# Shaping a minibinder against CarD

Target, the RNA polymerase-binding transcription factor CarD from Bacillota: MFKIGDKIVYPMHGAGIIDSVETKEFLGEEKEYFILKMPIGNMDISIPKANINKMNIRDVISKKEGEEILAILEQDPKDLNSNWNLRYRENQEILKTGDIFKIANMVRDLVALDDDKGLSTTEKKLLNRARRIMASELVMSGSLERDEAEKMIDESIGL

Starting minibinder, 63 residues: QEEEEEEEYGVIFTFSTEEDALEVYYEYLEMKEEIEKEEGRRLEIYFFYDEEKGTYIVFLELR

In silico complex, binder last:
Amino acid sequence: MFKIGDKIVYPMHGAGIIDSVETKEFLGEEKEYFILKMPIGNMDISIPKANINKMNIRDVISKKEGEEILAILEQDPKDLNSNWNLRYRENQEILKTGDIFKIANMVRDLVALDDDKGLSTTEKKLLNRARRIMASELVMSGSLERDEAEKMIDESIGL
Amino acid sequence: QEEEEEEEYGVIFTFSTEEDALEVYYEYLEMKEEIEKEEGRRLEIYFFYDEEKGTYIVFLELR
């Protein structure tokens, strides 16, 4: 049962906090929505209360788990599948699962590959999304300050 | 009953800037065919401006 104040992870968009419940009318229907406030990107997500238990929503990781994520980022990167189509599909599946430990491994490895050989525009977009998702959860877990998270993301924007 | 489930995907993304809203809007447009293939349903992606609140909205619905 979700409630105001819960820190949750929304698939593909990352972690935030349920700030309020609001009644909204869309397409002639009046419904109650949980308003999820994201710490990064100044985006709100309104989730129909009736649907939230049907979505792949989970609790934010602990601070200790967040520290483990940061440690993963410092490990030596692993070699990635040279078949770019298979690699891209595998990484999309990782994002869909929302498994932050798998996402951290993917970010570490893709950053190394980008440094070595470069990534396609499509893979860079996927990497940037993974960074935002990871950064948001690290902030919400208390493992990373917001300005530190912004630095993690700005590397993808500072061309 | 089943109609309710189809309409209840209805997630609303709200942004203060058009640039941020368009980024998400185009990301879903790029993913539209893949999502429809996986869900077996049509994905409708709406973009509009809420003049009263001064916010930009992206609205997703599975049909």

The binder's first strand pairs with the target's backbone at Asp44 and Ser46, beside a patch formed by target Tyr10, His13, Met43 and Ile45. The binder's sheet also covers target Phe26 and Leu27, while its helix presents acidic side chains to target Lys96, Lys125 and Arg129.

Every structure and outcome here is computed, and none is measured. Each mutant is built from the current lead, meaning the best design so far, and compared with it. Residues belong to the binder unless marked as the target's.

## The opening loop and the helix

In the starting design, loop residue Glu2 has no lasting partner, and Glu27 on the helix forms a salt bridge with target Arg129. How would you classify the predicted effect of Glu2Asn/Glu27Asp on affinity: enhancing, neutral or detrimental?

Result: Enhancing, by prediction, and this mutant becomes the current lead. The shorter Asp27 keeps the salt bridge, and Asn2 stays free. Elsewhere, Glu7 gains a backbone hydrogen bond to target Asn51, while Glu34 approaches the like-charged target Glu93. The added bond may help, but neither mutation can be credited alone.

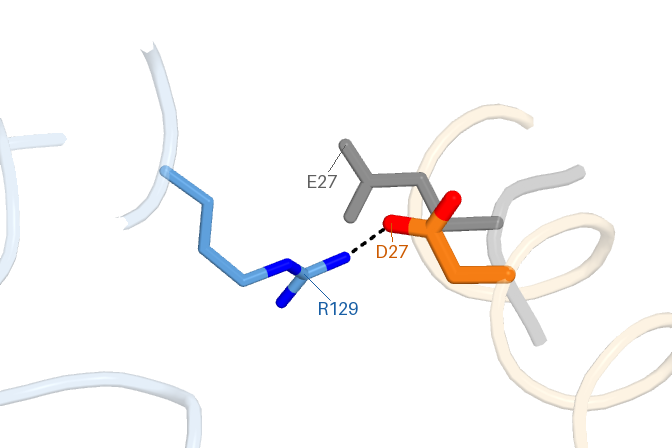
Glu27Asp beside target Arg129, with the old side chain gray, the new one orange and the target residue blue. Here and below, any dashes link polar atoms that lie close in one sampled model; the description keeps to bonds found in a majority of the models.

Glu7 now holds that bond to target Asn51, while Tyr26 on the helix has no regular contact. Is Glu7Gly/Tyr26Arg a predicted improvement over the current lead?

Result: No, it is computed to be on par, and the lead stays. Gly7 only grazes target Asn51, Lys54 and Met55, and Arg26 finds no partner. Val11 leaves target Met55, but Lys53 also escapes the like charge of target Lys24, so the changes may offset each other.

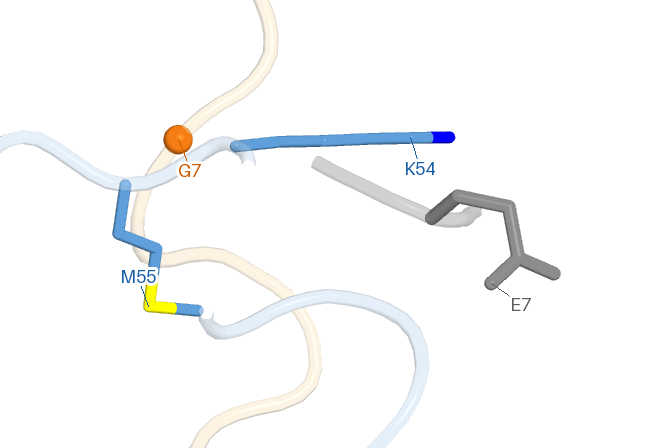
Glu7Gly near target Lys54 and Met55, with the old binder overlaid on the new pose.

## The pairing strand and its surroundings

Ile12, on the first strand, pairs its backbone with target Ser46 and rests against target Phe26, Tyr33 and Ser46. Glu23, on the helix, forms a salt bridge with target Arg132. Does Ile12Val/Glu23Asp make a better predicted binder?

Result: No, the model gives a worse one. Val12 keeps the backbone bond but no longer reaches target Tyr33, and Asp23 loses the salt bridge. A new contact between Tyr46 and target Leu27 does not compensate. Both side chains are shorter, so lost reach at either could be responsible.

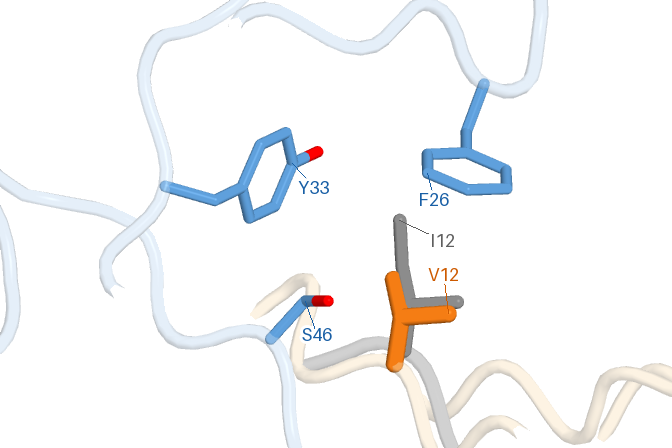
Ile12Val with target Phe26, Tyr33 and Ser46.

Next along the strand, Phe13 nestles against target His13, Met43 and Ile45, and Thr14 pairs its backbone with target Asp44. On the third strand, Phe59 covers target Phe26 and Leu27. Is Phe13Ser/Thr14Ile/Phe59Ala expected to improve recognition of the target?

Result: No, predicted recognition worsens sharply. The binder cannot be placed reliably, so its new contacts are unknown. Losing aromatic packing is a plausible cause, but this mutant cannot show which mutation matters.

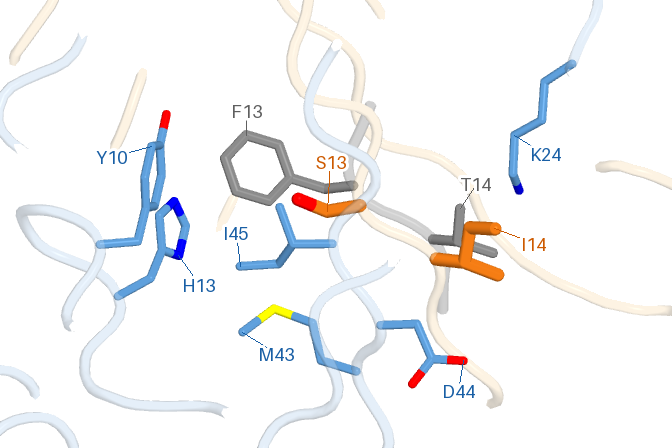
Phe13Ser/Thr14Ile with target Tyr10, His13, Lys24, Met43, Asp44 and Ile45.

Val11, on the first strand, lies against target Tyr10 and Met55, while Val24 on the helix brushes target His13 and Met43. Can you tell whether Val11Met/Val24Asn improves or worsens modelled binding?

Result: It worsens modelled binding. Both new residues keep the same partners, and Tyr46 picks up target Leu27, so the contacts do not explain the decline. Methionine's greater bulk or asparagine's polarity may be unwelcome beside this largely nonpolar patch.

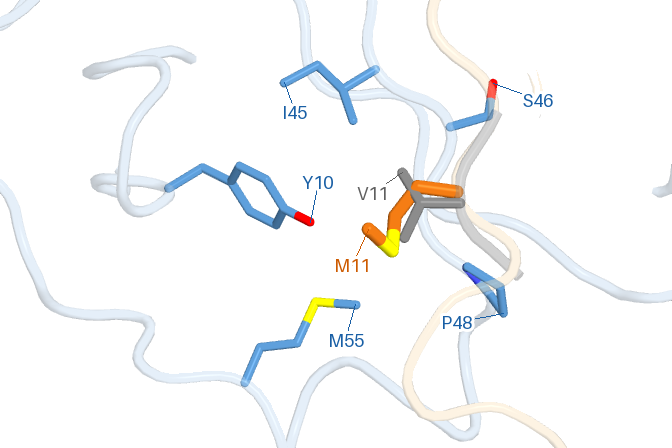
Val11Met with target Tyr10, Ile45, Ser46, Pro48 and Met55.

In the loop leading into the strand, Glu7 has its backbone bond to target Asn51, and Glu8 skims target Asn51, Lys54 and Met55. Glu39 on the helix has no lasting contact. Is the computed effect of Glu7Gly/Glu8Ile/Glu39Gln on affinity enhancing, neutral or detrimental?

Result: Neutral, as computed, so the lead is unchanged. Gly7 lightly touches target Met55, while Ile8 and Gln39 engage nothing consistently. Again Val11 leaves target Met55 and Lys53 moves away from target Lys24. These glutamates appear dispensable in this lead.

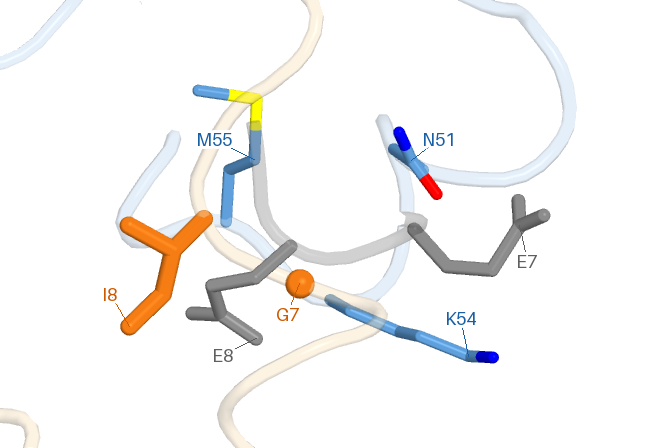
Glu7Gly/Glu8Ile near target Asn51, Lys54 and Met55, with the old binder overlaid on the new pose.

Phe13 sits against target His13, Met43 and Ile45. Glu34 on the helix forms a salt bridge with target Lys96 but also lies near target Glu93. Is Phe13Asn/Glu34Trp expected to improve on the current lead?

Result: No, it is a large predicted step backward, with no dependable bound arrangement. Asparagine probably cannot replace the ring's broad nonpolar surface, although removing the charge at position 34 could also contribute.

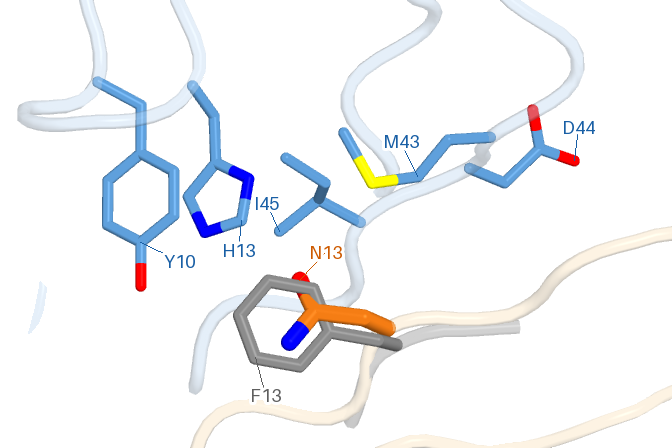
Phe13Asn with target Tyr10, His13, Met43, Asp44 and Ile45.

Val11 and Phe13 share one face of the strand, the first meeting target Tyr10 and Met55, the second target His13, Met43 and Ile45. Does Val11Met/Phe13Ser make a better binder in the model?

Result: No, it is predicted to be far worse, and no trustworthy complex emerges. The earlier mutant carrying Val11Met declined less, whereas every mutant with a small polar residue at position 13 fares this badly. That points to the missing ring, without isolating it.

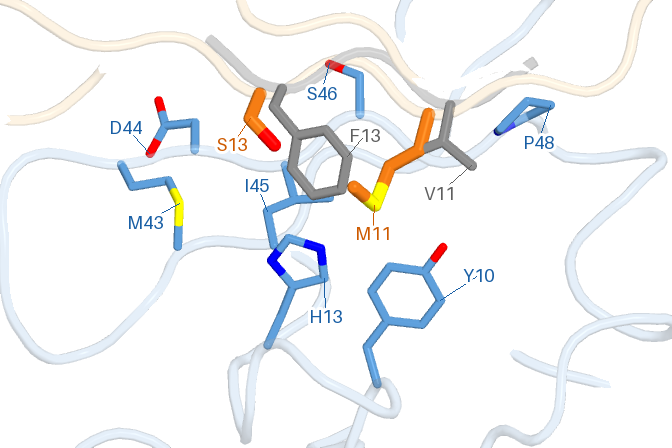
Val11Met/Phe13Ser with target Tyr10, His13, Met43, Ile45 and Pro48.

Glu6, in the opening loop, makes glancing contact with target Lys31 and Asn51, and Phe13 occupies its patch at target His13, Met43 and Ile45. Does Glu6Val/Phe13Tyr confer better predicted recognition?

Result: No, predicted recognition worsens. Val6 has no regular partner. Tyr13 keeps target His13 and Ile45 and adds packing and a hydrogen bond with target Tyr10, but loses target Met43. The bridge from Glu34 to target Lys96 also goes. Keeping a ring seems to limit the damage, though the hydroxyl may draw it out of place.

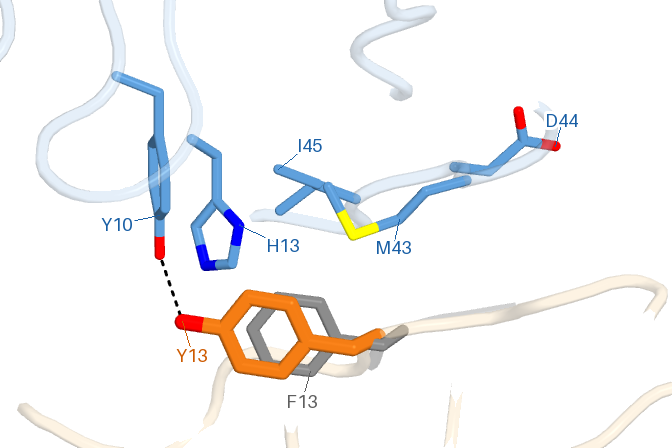
Phe13Tyr with target Tyr10, His13, Met43, Asp44 and Ile45.

Farther along the strand, Phe15 leans on target Met43, while Glu34 and Glu38 on the helix both form salt bridges with target Lys96. Can you tell whether Phe15Arg/Glu34Ile/Glu38Val improves or worsens predicted binding?

Result: It greatly worsens predicted binding, leaving the binder's position uncertain. The mutant puts a charge where a ring met methionine, and nonpolar groups where acids met lysine. Either mismatch could account for the loss.

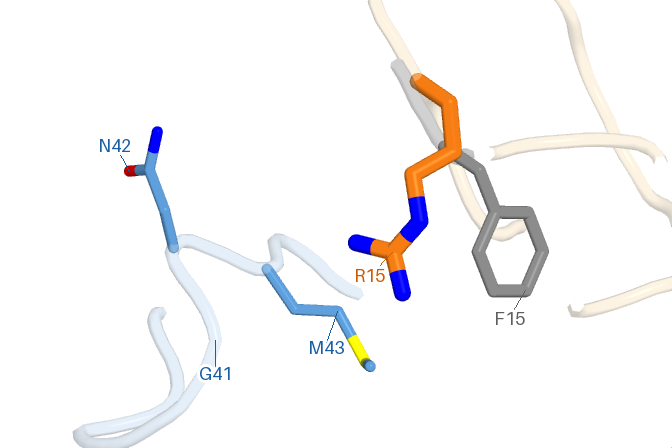
Phe15Arg with target Gly41, Asn42 and Met43.

## The sheet face and the nearby loop

Ile12 contacts target Phe26, Tyr33 and Ser46, and Phe59 lies over target Phe26 and Leu27. How would you classify the modelled effect of Ile12Gln/Phe59Ala on affinity: enhancing, neutral or detrimental?

Result: Enhancing in the model, and both mutations enter the current lead. Gln12 gives up isoleucine's packing but retains the backbone bond to target Ser46, and Ala59 still touches target Phe26. Tyr46 now settles on target Phe26 and Leu27, and Val11 reaches target Ile47. Less bulk may let the sheet seat differently. This also suggests that Phe59Ala was not the main problem in Phe13Ser/Thr14Ile/Phe59Ala.

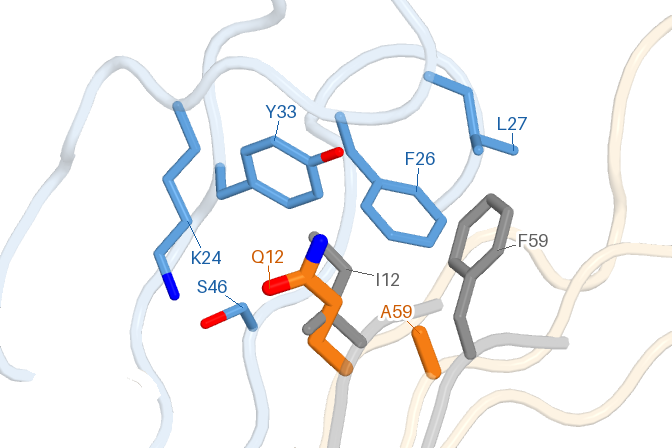
Ile12Gln/Phe59Ala with target Lys24, Phe26, Leu27, Tyr33 and Ser46.

In this lead, Glu6 grazes target Lys54, loop residue Tyr9 has a backbone hydrogen bond to target Asn51, and Phe48 on the second strand rests on target Phe26. Is Glu6Ala/Tyr9Asp/Phe48Tyr a predicted improvement?

Result: Yes, it is a predicted improvement and becomes the current lead. Ala6 is free, Asp9 keeps the backbone bond, and Tyr48 only brushes target Phe26. New hydrogen bonds join Glu8 to target Tyr10 and Gln12 to target Tyr33. They may outweigh the packing that Val11 loses with target Ile47 and Glu61 with target Phe26, though no single mutation can claim the gain.

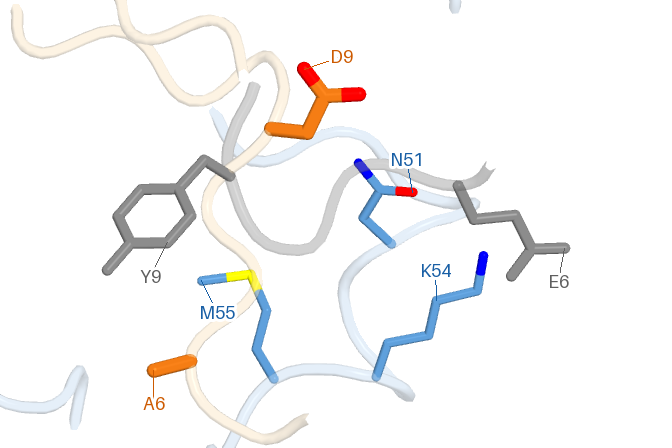
Glu6Ala/Tyr9Asp with target Asn51, Lys54 and Met55.

## The charged rim and the strands within it

Asp27 now forms salt bridges with target Lys125 and Arg129, and loop residue Lys53 forms one with target Glu22. Does Asp27Phe/Lys53Arg make a better predicted binder?

Result: No, the prediction is about the same, and the lead stays. Phe27 lies against target Met12 and Arg129, while Arg53 has no stable partner. New packing plausibly makes up for the lost salt bridges.

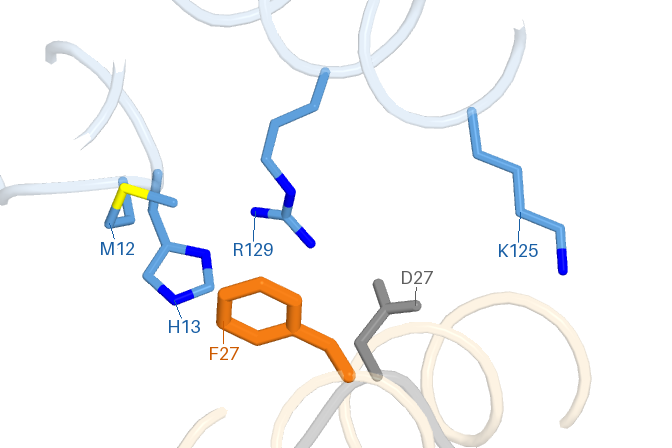
Asp27Phe with target Met12, His13, Lys125 and Arg129.

Thr14 pairs its backbone with target Asp44, and Glu30 on the helix forms a salt bridge with target Lys125. Does Thr14His/Glu30Trp confer improved recognition in the model?

Result: No, modelled recognition worsens greatly. His14 keeps the backbone pairing and adds hydrogen bonds to target Lys24 and Ser46, but Trp30 merely skims target Tyr88. The lost salt bridge is a likely cost, although histidine may also fit poorly despite its extra bonds.

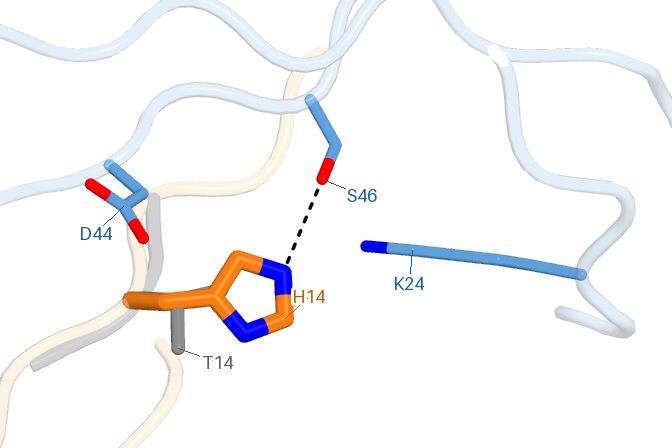
Thr14His with target Lys24, Asp44 and Ser46.

Val11 touches target Tyr10 and Met55, and Glu38 pairs its charge with target Lys96. Can you tell whether Val11Leu/Glu38Gln improves or worsens computed binding?

Result: It worsens computed binding. Leu11 contacts target Tyr10, His13 and Ile47, and Gln38 loses the salt bridge. Glu7 gains a backbone bond to target Tyr10 as Glu8 loses its bond there. Asp27 also loses its bridge to target Arg129, and Tyr28 its packing on target His13. The larger leucine may shift the interface, the missing charge may loosen it, or both.

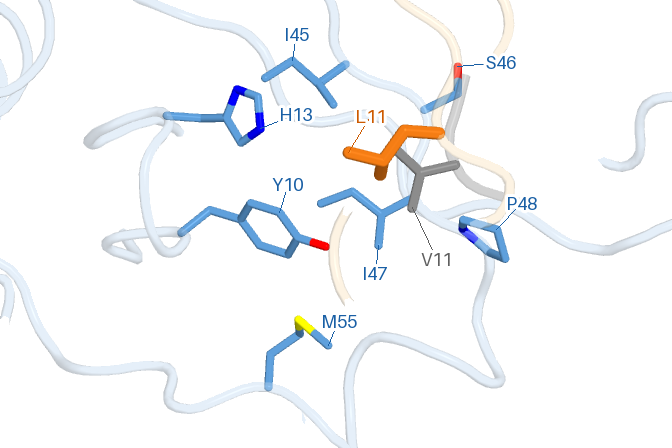
Val11Leu with target Tyr10, His13, Ile45, Ile47 and Met55.

## The loop and the edges of the site

Ala6 has no lasting contact, and Asp9 makes a backbone hydrogen bond to target Asn51. Is the expected effect of Ala6Leu/Asp9Asn on affinity enhancing, neutral or detrimental?

Result: Strongly detrimental, by prediction. Leu6 remains free and Asn9 keeps the bond, but Glu8 loses its hydrogen bond to target Tyr10. These contacts hardly explain so large a drop; altered loop shape or charge may contribute.

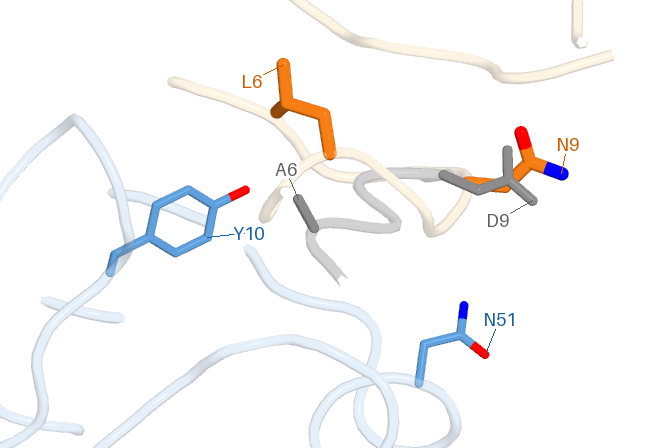
Ala6Leu/Asp9Asn with target Tyr10 and Asn51.

Glu30 has its salt bridge to target Lys125, and Glu61 on the third strand lies against target Leu27. Is Glu30Gln/Glu61Met predicted to improve on the current lead?

Result: No, it is a predicted step backward. Met61 covers target Phe26 and Leu27, and Tyr48 also settles on target Phe26. However, Gln30 loses the salt bridge, and Glu8 its bond to target Tyr10. The extra nonpolar contact apparently does not repay those losses.

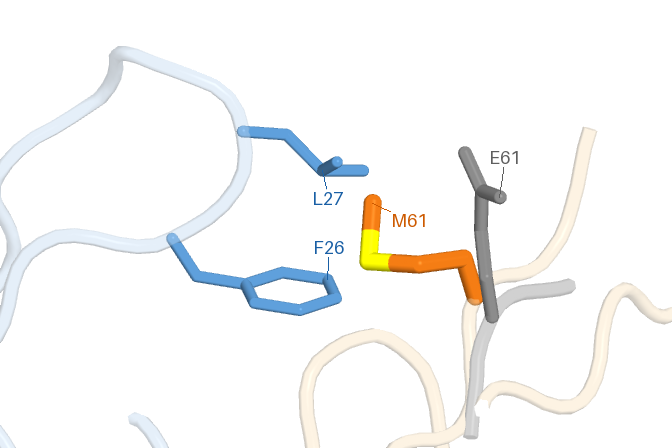
Glu61Met with target Phe26 and Leu27.

## The whole interface

The best design overall carries Glu2Asn/Glu6Ala/Tyr9Asp/Ile12Gln/Glu27Asp/Phe48Tyr/Phe59Ala. It is predicted to bind far better than the starting design, and its interface is modelled with confidence.

Final sequence: QNEEEAEEDGVQFTFSTEEDALEVYYDYLEMKEEIEKEEGRRLEIYFYYDEEKGTYIVALELR

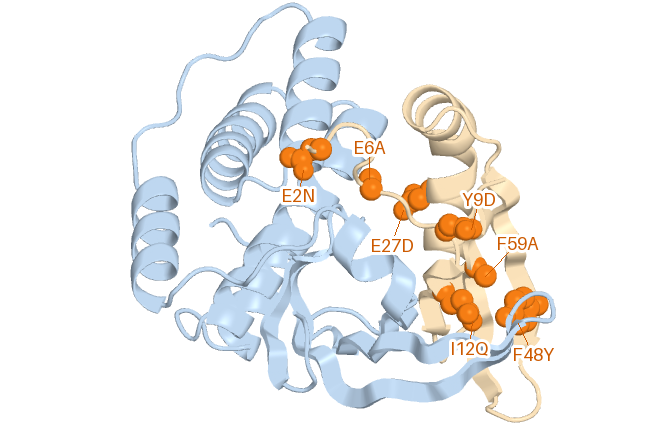
The final complex, with the target pale blue, the binder pale orange and side chains that differ from the start as orange spheres.

The predictions favor a strand whose backbone pairs with target Ser46 and Asp44 through binder positions 12 and 14. Its nonpolar face carries a compact Val11, Phe13 against target His13, Met43 and Ile45, and Phe15 on target Met43. Because mutations always come in groups, each preference is an inference, with Phe13 the best supported.

Around target Phe26 and Leu27, the favored combination is a polar Gln12 and a small Ala59, with Tyr46 supplying aromatic contact. On the helix, Tyr28 meets target His13, and the predictions favor acids at position 30 for target Lys125 and at 34 and 38 for target Lys96. Position 27 appears to accept either an acid or a phenyl ring. In the loop, they favor Ala6 with Asp9, and Glu8 hydrogen-bonded to target Tyr10.

The predictions argue against small polar residues or tyrosine at 13, larger side chains at 11 or 14, arginine at 15, and removing the acids at 30, 34 and 38. Added contacts alone do not ensure better predicted binding, particularly when existing salt bridges and hydrogen bonds are lost along the way.